Tuning a nanobody against the ribonuclease VapC

The target is the ribonuclease VapC from Pseudomonadota: MILVDSSIWVDHLRQGDPVLSRLLNEGRVLAHPFILGELALGNLRQRDEILGLLADLPQAVVAREGEVLHFIREHALSGSGIGYVDAHLLAATRLTSGTALWTRDKRLAQTAERLKLHAGVLH

The binder is a nanobody of 115 residues that starts as: QLQLVESGGGLVQAGGSMRLSCAASRNPRTMQYGWHRQAPGKQRELVAKIRGGRGDYADSVKGRFTISRDNTKNTVYLQMNSLKVEDTAVYYCAAFLLADFKKYWGQGTQVTVSS

Structure prediction before any mutation:
């Protein structure tokens, strides 16, 4: 399963993404409530349809606040240049068996790779 | 691509019932189905849509029409009860996909309600 962050979804919404399209058709995409929330703050065409279908995707395990704070400390994420939503996604990826994180944000990708949570080459 | 094929249309008397079927060539989990209709000389209008087993209906058909989905057969249904002459139209199955943000259309099936 692939947890797909907002950067990939934004590109898909703007111009399409053939890899994401294939993963969606194969049922391999996980969502997360914070990704849904970030996309909901943007300008969406077909807003109700898109947000509704995102909410119907399989969901990653959502880390609790204390779990995320522990995860940040345990992996020394302070000063790494990632945000709190990014830390939630990394924690959710660790907590969800058989899952990797796919992102185009360079700092998040580097952090995910260091933690062995990054999705590699997707076909 | 996704292909949609409607069936079940025809002639029915007012007050009667009819069930339309729409077979889809794939069953992506991230798909919303809908039924639209177009009466002669009118614009195509949404009749019903279904997402996650929950149906939403146009006011003109609420209480008379029911949309349902059988995921094991990749088929969506429109049960039409208490049919009226004004329900006469070509009925189109539609699907909206997250995979490409496109709406896919069937060829349409004619429903004719006679008095």
């Amino acid at each position: 399963m692939i947890l797909v962050d907002s950067s990939i979804w934004v590109d898909h919404l703007r111009q399409g993404d053939p890899v994401l399209s294939r993963l969606l058709n194969e049922g391999r995409v996980l969502a997360h409530p914070f990704i849904l929330g970030e996309l909901a703050l943007g300008n969406l065409r077909q807003r109700d349809e898109i947000l509704g279908l995102l909410a119907d995707l399989p969901q990653a395990v959502v880390a609790r606040e204390g779990e995320v704070l522990h995860f940040i400390r345990e992996h020394a994420l302070s000063g790494s240049g990632i945000g709190y939503v990014d830390a939630h996604l990394l924690a959710a990826t660790r907590l969800t068996s058989g899952t990797a994180l796919w992102t185009r944000d360079k700092r998040l990708a580097q952090t995910a790779e260091r933690l062995k949570l990054h999705a590699g080459v997707l076909h | 691509q996704l292909q949609l094929v409607e069936s079940g249309g025809g002639l029915v008397q007012a007050g009667g019932s009819m069930r339309l079927s729409c077979a889809a060539s794939r069953n992506p989990r991230t798909m919303q189905y809908g039924w639209h209709r177009q009466a002669p000389g009118k614009q195509r209008e949404l009749v019903a849509k279904i997402r996650g087993g929950r149906g939403d209906y146009a006011d003109s058909v609420k209480g008379r029409f029911t949309i349902s989905r059988d995921n094991t057969k990749n088929t969506v249904y429109l049960q039409m009860n208490s049919l009226k002459v004004e329900d006469t139209a070509v009925y189109y199955c539609a699907a909206f996909l997250l995979a490409d943000f496109k709406k896919y259309w069937g060829q349409g099936t004619q429903v004719t309600v006679s008095s």

The site is a mostly helical surface of VapC. In the nanobody's third binding loop, CDR3, F96, L98 and F101 cover a largely hydrophobic patch that includes target L13, I50, L53 and L57, while the loop's backbone hydrogen bonds to target H12 and S21. From CDR2, R51 forms a salt bridge with target D56. From CDR1, R26 hydrogen bonds to target N25, and T30 rests on target L57.

All structures here are modeled, and every effect on binding is an estimate that no experiment has checked. Changes are always to the binder, and numbering is sequential along each chain, not by an antibody scheme.

The first mutant, R51F, is predicted to destabilize the complex relative to the start. Arginine pairs with target D56, hydrogen bonds to the backbone of G52 and lies against L53. Phenylalanine sits against target D48, E49 and G52 instead, and an oily ring probably suits those acidic neighbors poorly.

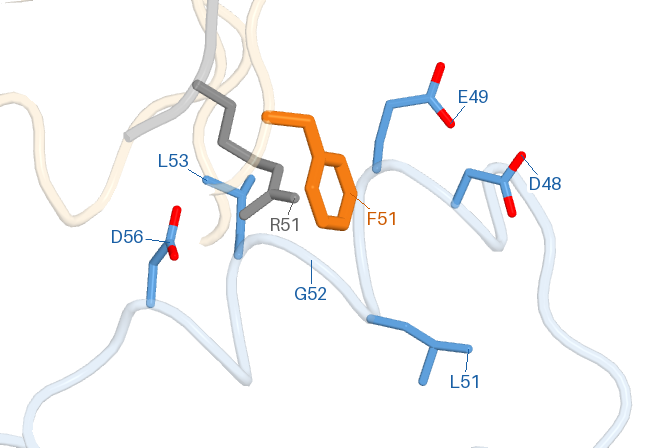
R51F, with the old side chain in gray, the new one in orange and target residues, including D48, E49, G52 and D56, in blue. Each close-up shows one of several predicted models, with close polar atoms joined by dashes; the description keeps to bonds found in a majority of the models.

With R51N, predicted binding is about the same as for the start, which remains the best design so far. Asparagine keeps only the contact with target G52. Elsewhere, binder T30 trades target L57 for L24, and binder L98 leaves target L54. In this background, the salt bridge appears dispensable.

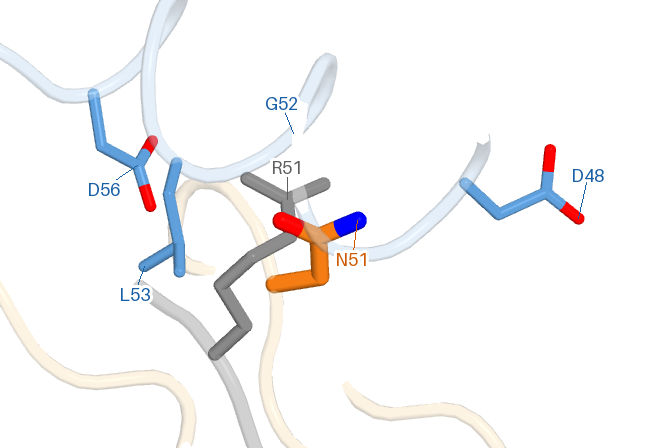
R51N beside target D48, G52, L53 and D56.

L98I comes out behind in the prediction. Leucine nestles among target I50, L53, L54 and L57, with its backbone hydrogen bonded to H12. Isoleucine is the same size but branches closer to the backbone, which may spoil the fit. The mutant cannot be placed reliably, so its contacts are unknown.

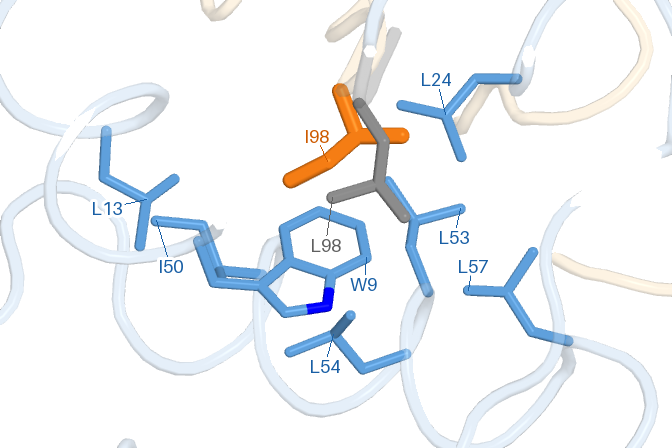
L98I among target I50, L53, L54 and L57.

F101V is computed to be strongly favorable and becomes the best design so far. Valine keeps the ring's contacts with target H12 and L13 but no longer reaches I50. Binder R29 now meets target N25 and hydrogen bonds to its backbone, binder T30 gains target L53, and binder L98 leaves target L54 and L57. Removing the bulky ring may let the whole nanobody settle differently.

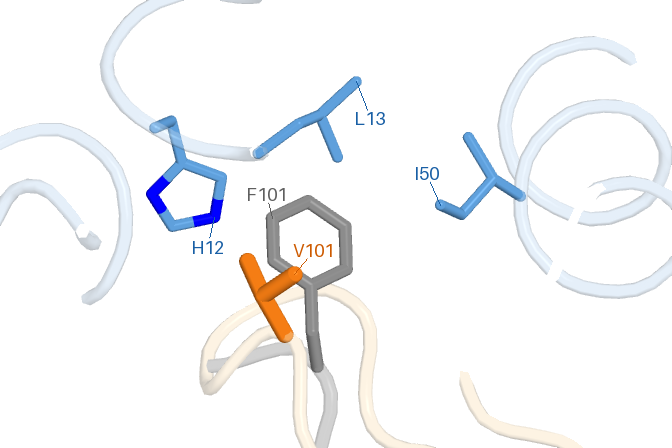
F101V with target H12, L13 and I50.

Added to that design, Q32L weakens predicted binding. Glutamine only grazes target E49 and L53, whereas leucine presses against both. However, binder K103 loses its salt bridge to target E49, and CDR1 loosens at target N25 and L53 while gaining E26. Covering an acidic group with a hydrophobic side chain while removing its charged partner is a plausible cost.

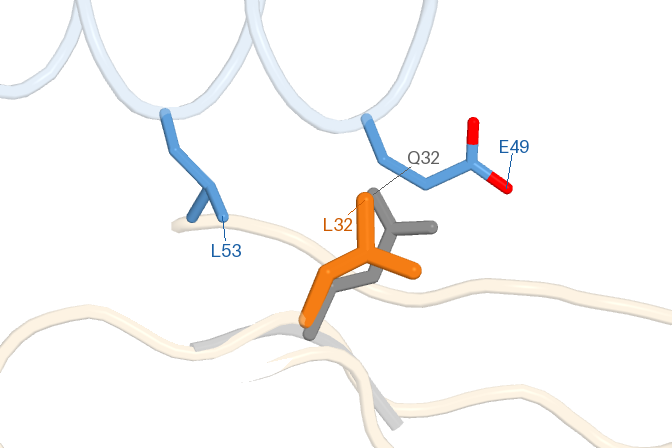
Q32L next to target E49 and L53.

R51E is computed to be unfavorable. Arginine lies along target G52 and L53 and pairs with D56, while glutamate makes only glancing contact and is probably repelled by target D48 and D56. Binder Q32 gains target L53, but the R29 and T30 contacts that arrived with F101V disappear.

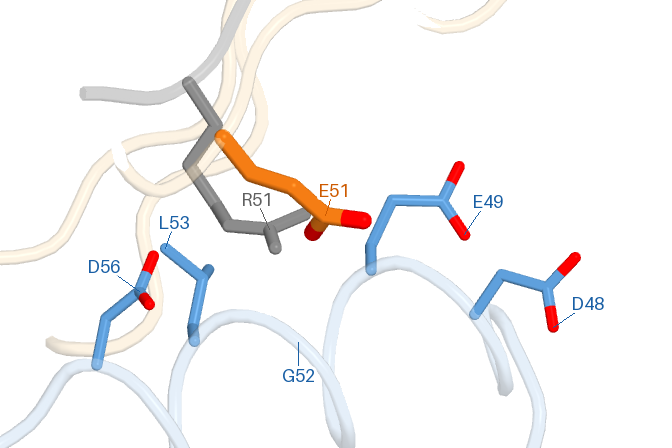
R51E near target D48, G52, L53 and D56.

R51N, now made alongside V101, comes out behind in the prediction. The short, neutral asparagine only skims target G52, L53 and D56, and binder R29 and T30 again lose their hold on target N25 and L53. This change made little difference in the starting design, which suggests that the arrangement with V101 relies more on arginine's reach or charge.

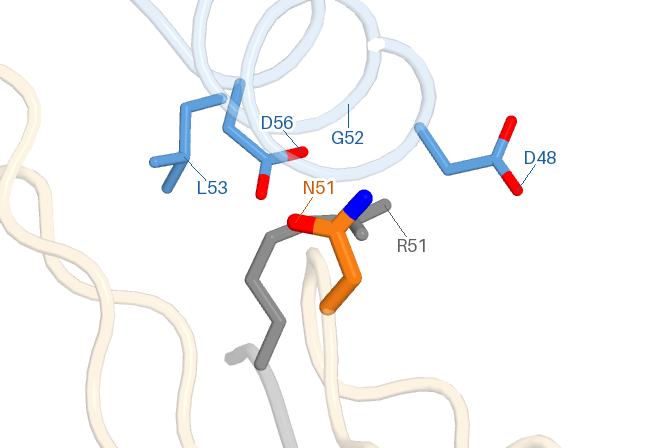
R51N facing target G52, L53 and D56.

T30N is predicted to stabilize the complex, making T30N + F101V the best design so far. Threonine rests on target L53 and L57, whereas asparagine merely brushes those residues and L24. A more polar side chain making lighter contact with leucines offers no obvious advantage, so the contacts do not explain the gain.

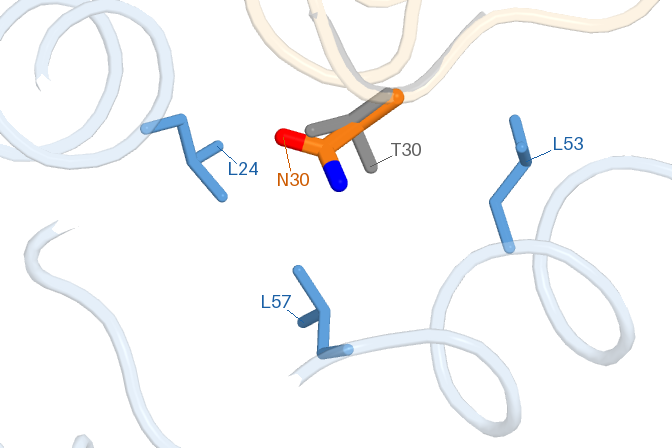
T30N with target L24, L53 and L57.

Predicted binding is weaker when R29F is added. Arginine runs along target N25, E26 and G27 and hydrogen bonds to the backbone of N25. Phenylalanine keeps only the packing against N25 and has no side-chain donor for that bond. This polar edge of the site seems to suit a long, flexible donor.

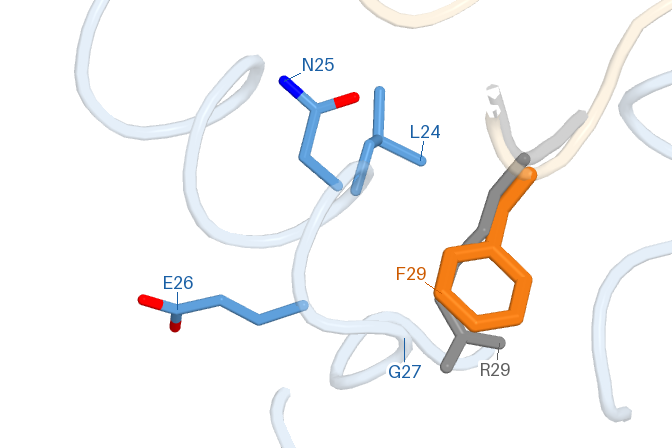
R29F beside target N25, E26 and G27.

R51E, this time on T30N + F101V, is predicted to destabilize the complex. The salt bridge to target D56 and the hydrogen bond to the G52 backbone both go, leaving a faint touch on G52, though binder Q32 picks up target L53. Here the CDR1 contacts survive, which points to a local cost of reversing the charge.

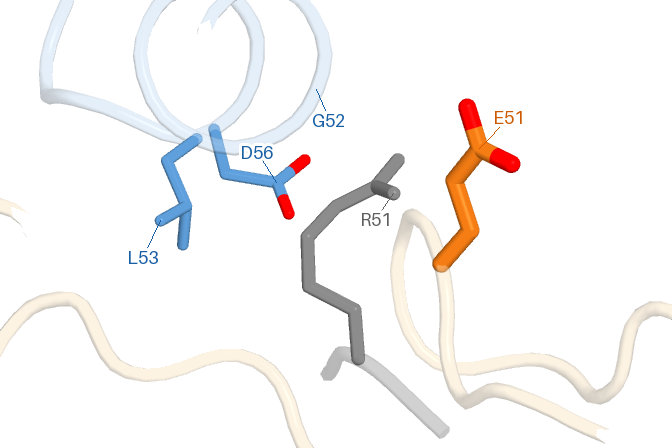
R51E with target G52, L53 and D56.

N30W leaves predicted binding essentially unchanged and is not kept. Where asparagine hardly meets the target, tryptophan spreads over target L24, D56, L57 and P58 and hydrogen bonds to the L24 backbone. As with T30N, the amount of contact at this position is a poor guide to the outcome.

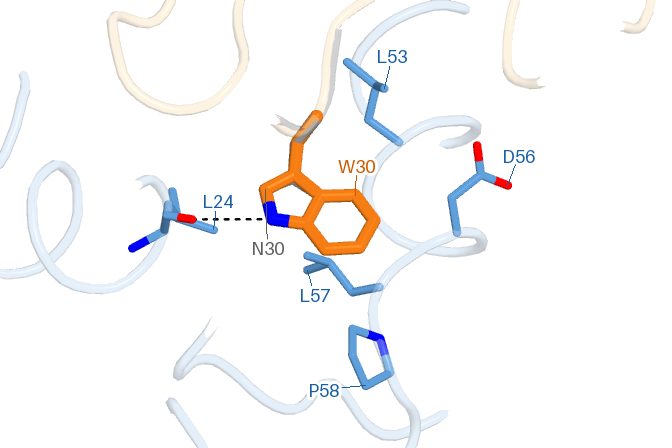
N30W near target L24, D56, L57 and P58.

L98V is computed to be unfavorable. In the best design so far, leucine sits against target W9, L24 and L53. Valine preserves the backbone hydrogen bond to target H12 but packs only against W9, and binder A99 eases away from target S21. The shorter side chain probably leaves this hydrophobic pocket underfilled.

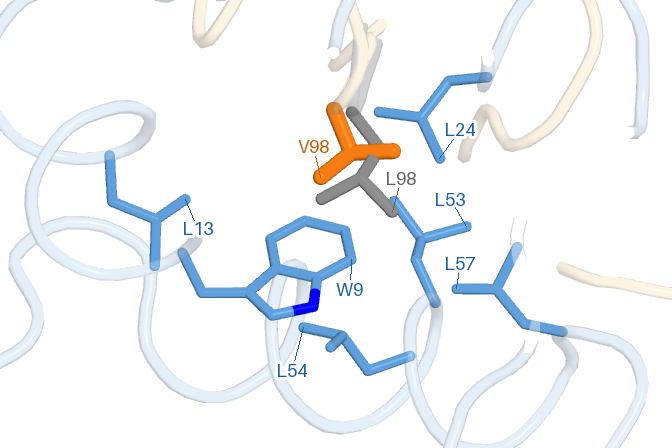
L98V among target W9, L24 and L53.

V101S comes out about level in the prediction, so valine stays. Serine touches the same target residues, H12 and L13, and adds a hydrogen bond to the L13 backbone. Since a small polar residue does as well as a small oily one, size seems to matter more here than hydrophobicity.

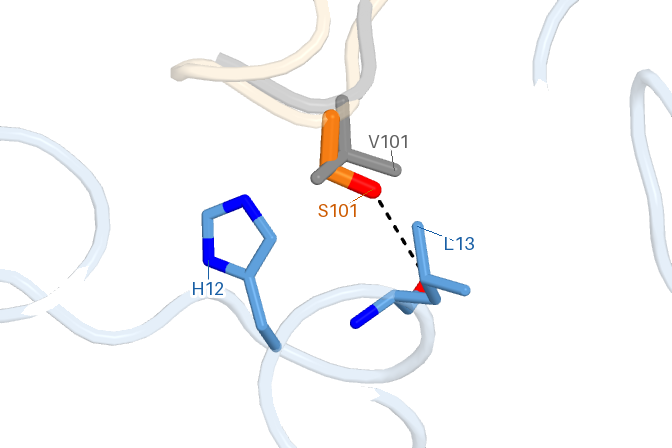
V101S against target H12 and L13.

With L98F, predicted binding is weaker. The ring retains target W9 and L53, adds I50, L54 and L57, and loses L24, while the backbone bond to H12 holds. The broader contact does not itself explain the result, but a rigid, flat ring may fit this pocket less comfortably than leucine.

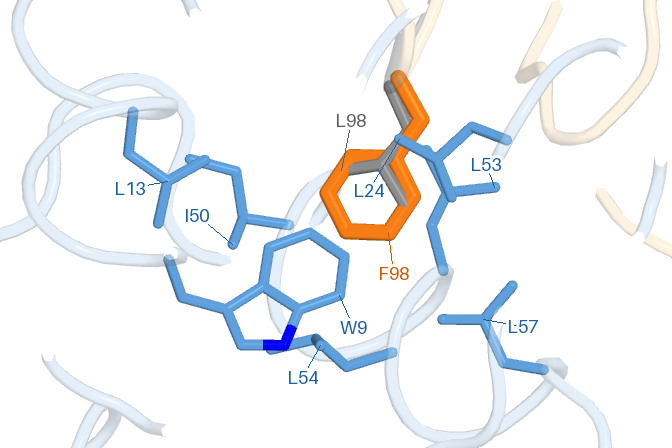
L98F with target W9, I50, L53, L54 and L57.

L98T is predicted to destabilize the complex. Threonine keeps target L53 and the backbone bond to H12 but gives up W9 and L24. Binder N30 gains a hydrogen bond to the target L53 backbone and packing on L53 and L57, while binder R29 loosens on target N25. A short, partly polar side chain is likely a poor match for the oily pocket.

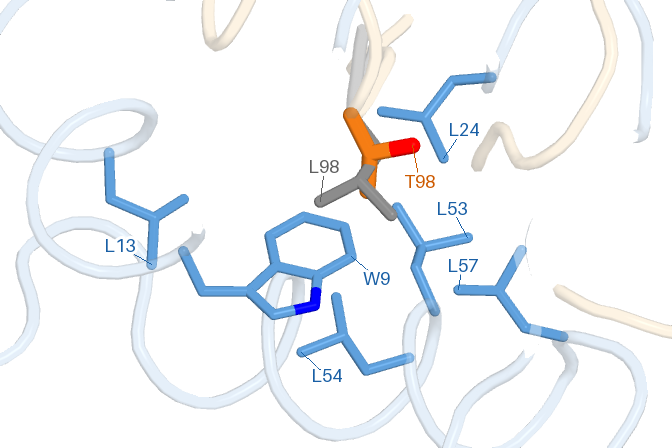
L98T near target W9, L24 and L53.

L98Y comes out far behind in the prediction. Tyrosine retains only target L53, losing W9, L24 and even the backbone hydrogen bond to H12. Binder N30 gains a bond to the target L24 backbone, and binder R29 leaves target G27. Since phenylalanine costs less, the added hydroxyl may be hard to bury and may push the loop out of place.

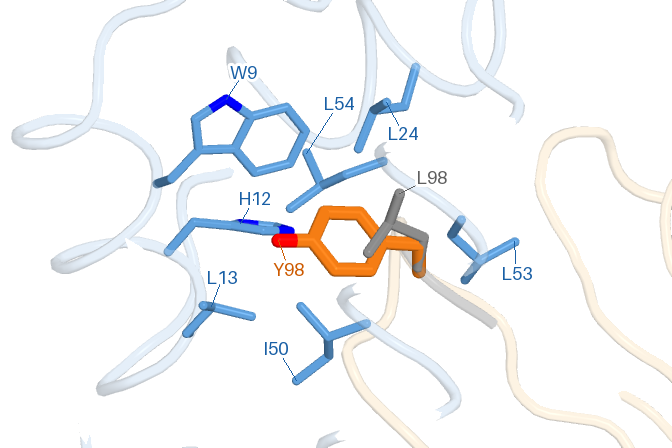
L98Y with target W9, H12, L24 and L53.

Predicted binding is also much weaker for L98H. No trustworthy placement emerges for this mutant, so the fate of leucine's contacts with target W9, L24 and L53 is unknown. A polar ring being unwelcome among hydrophobic residues would be consistent with the tyrosine result.

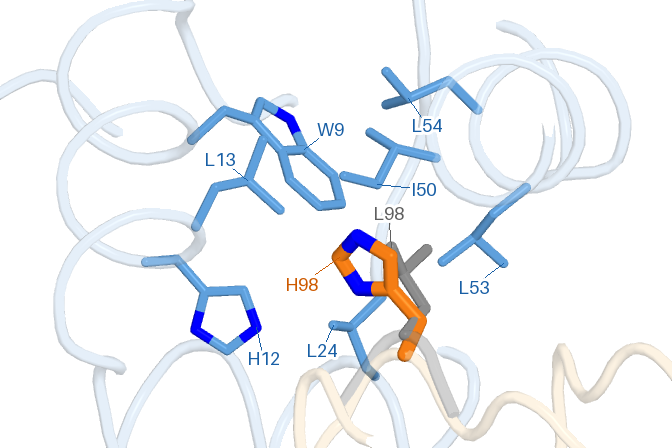
L98H beside target W9, H12, L24 and L53.

F96R is computed to be unfavorable. Phenylalanine spans target Q46, E49, I50 and L53, whereas arginine engages only E49, forming a salt bridge. Binder Q32 also bonds to E49 and binder L98 gains target L54, but binder R29 and V101 lose packing on target N25 and H12, respectively. The new polar contacts apparently cannot repay the loss of the ring's broad coverage.

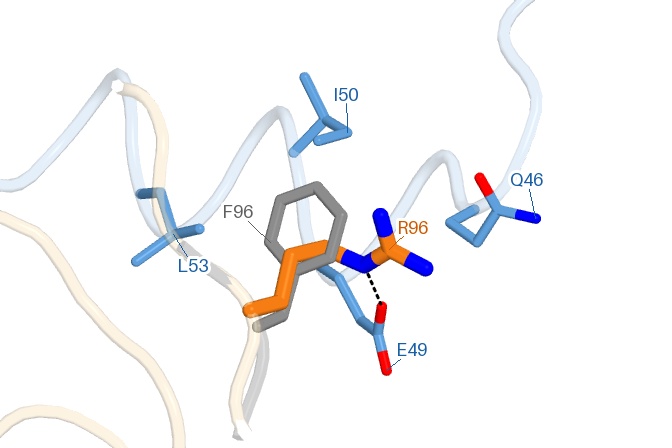
F96R over target Q46, E49, I50 and L53.

M31V comes out ahead in the prediction and is carried forward. Both methionine and valine only graze target L53, so direct contacts do not account for the difference. The compact, branched valine might steady CDR1, although that is conjecture.

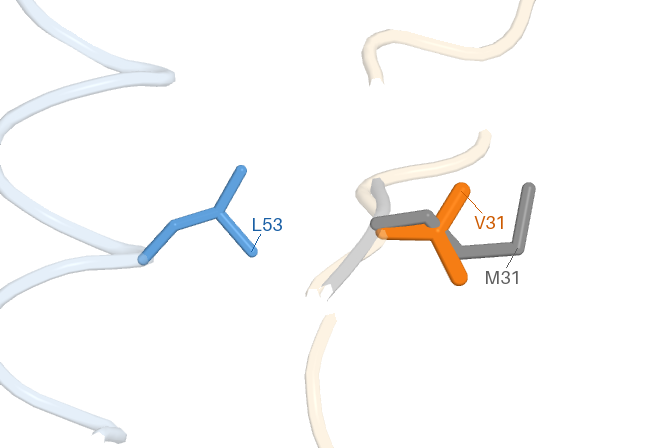
M31V next to target L53.

The best design overall is T30N + M31V + F101V, with a confidently modeled interface and predicted binding far stronger than that of the start: QLQLVESGGGLVQAGGSMRLSCAASRNPRNVQYGWHRQAPGKQRELVAKIRGGRGDYADSVKGRFTISRDNTKNTVYLQMNSLKVEDTAVYYCAAFLLADVKKYWGQGTQVTVSS

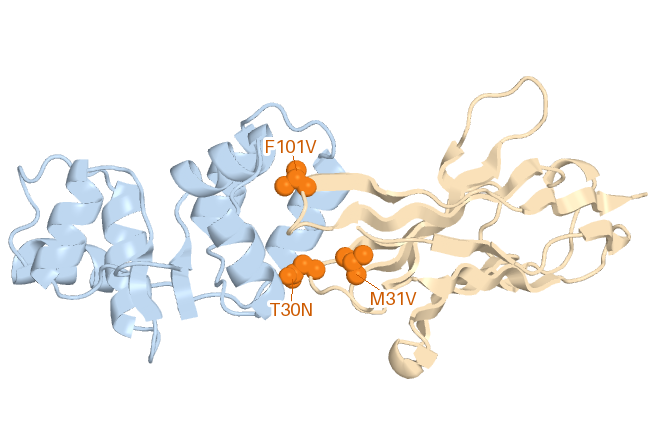
The whole final complex, with the target in pale blue, the binder in pale orange and the side chains that differ from the start as orange spheres.

Against this face of VapC, the predictions favor a closely fitted hydrophobic center supplied by CDR3. Binder position 98 is best served by leucine, which meets target W9, L24 and L53 while its backbone bonds to H12. Shorter, differently branched and aromatic replacements all fall behind, polar rings most of all. Next door, binder A99 contacts target S21 and L24. Binder position 96 favors phenylalanine over arginine across target I50 and L53, and position 101 favors a small residue, valine or serine, beside target H12 and L13.

Around that center, the predictions favor long, positively charged side chains. Binder R29 bonds to the backbone of target N25, and binder R51 pairs with target D56. In the final model, binder R54 and K103 also form salt bridges, with target D56 and E49 respectively, though neither is varied here. Asparagine at binder position 30, where tryptophan does about as well, and valine at 31 are favored despite little contact. The things to avoid in the binder are a bulky ring at 101, a negative charge at 51, and hydrophobic replacements at 29, 32 and 51, where the target presents polar groups.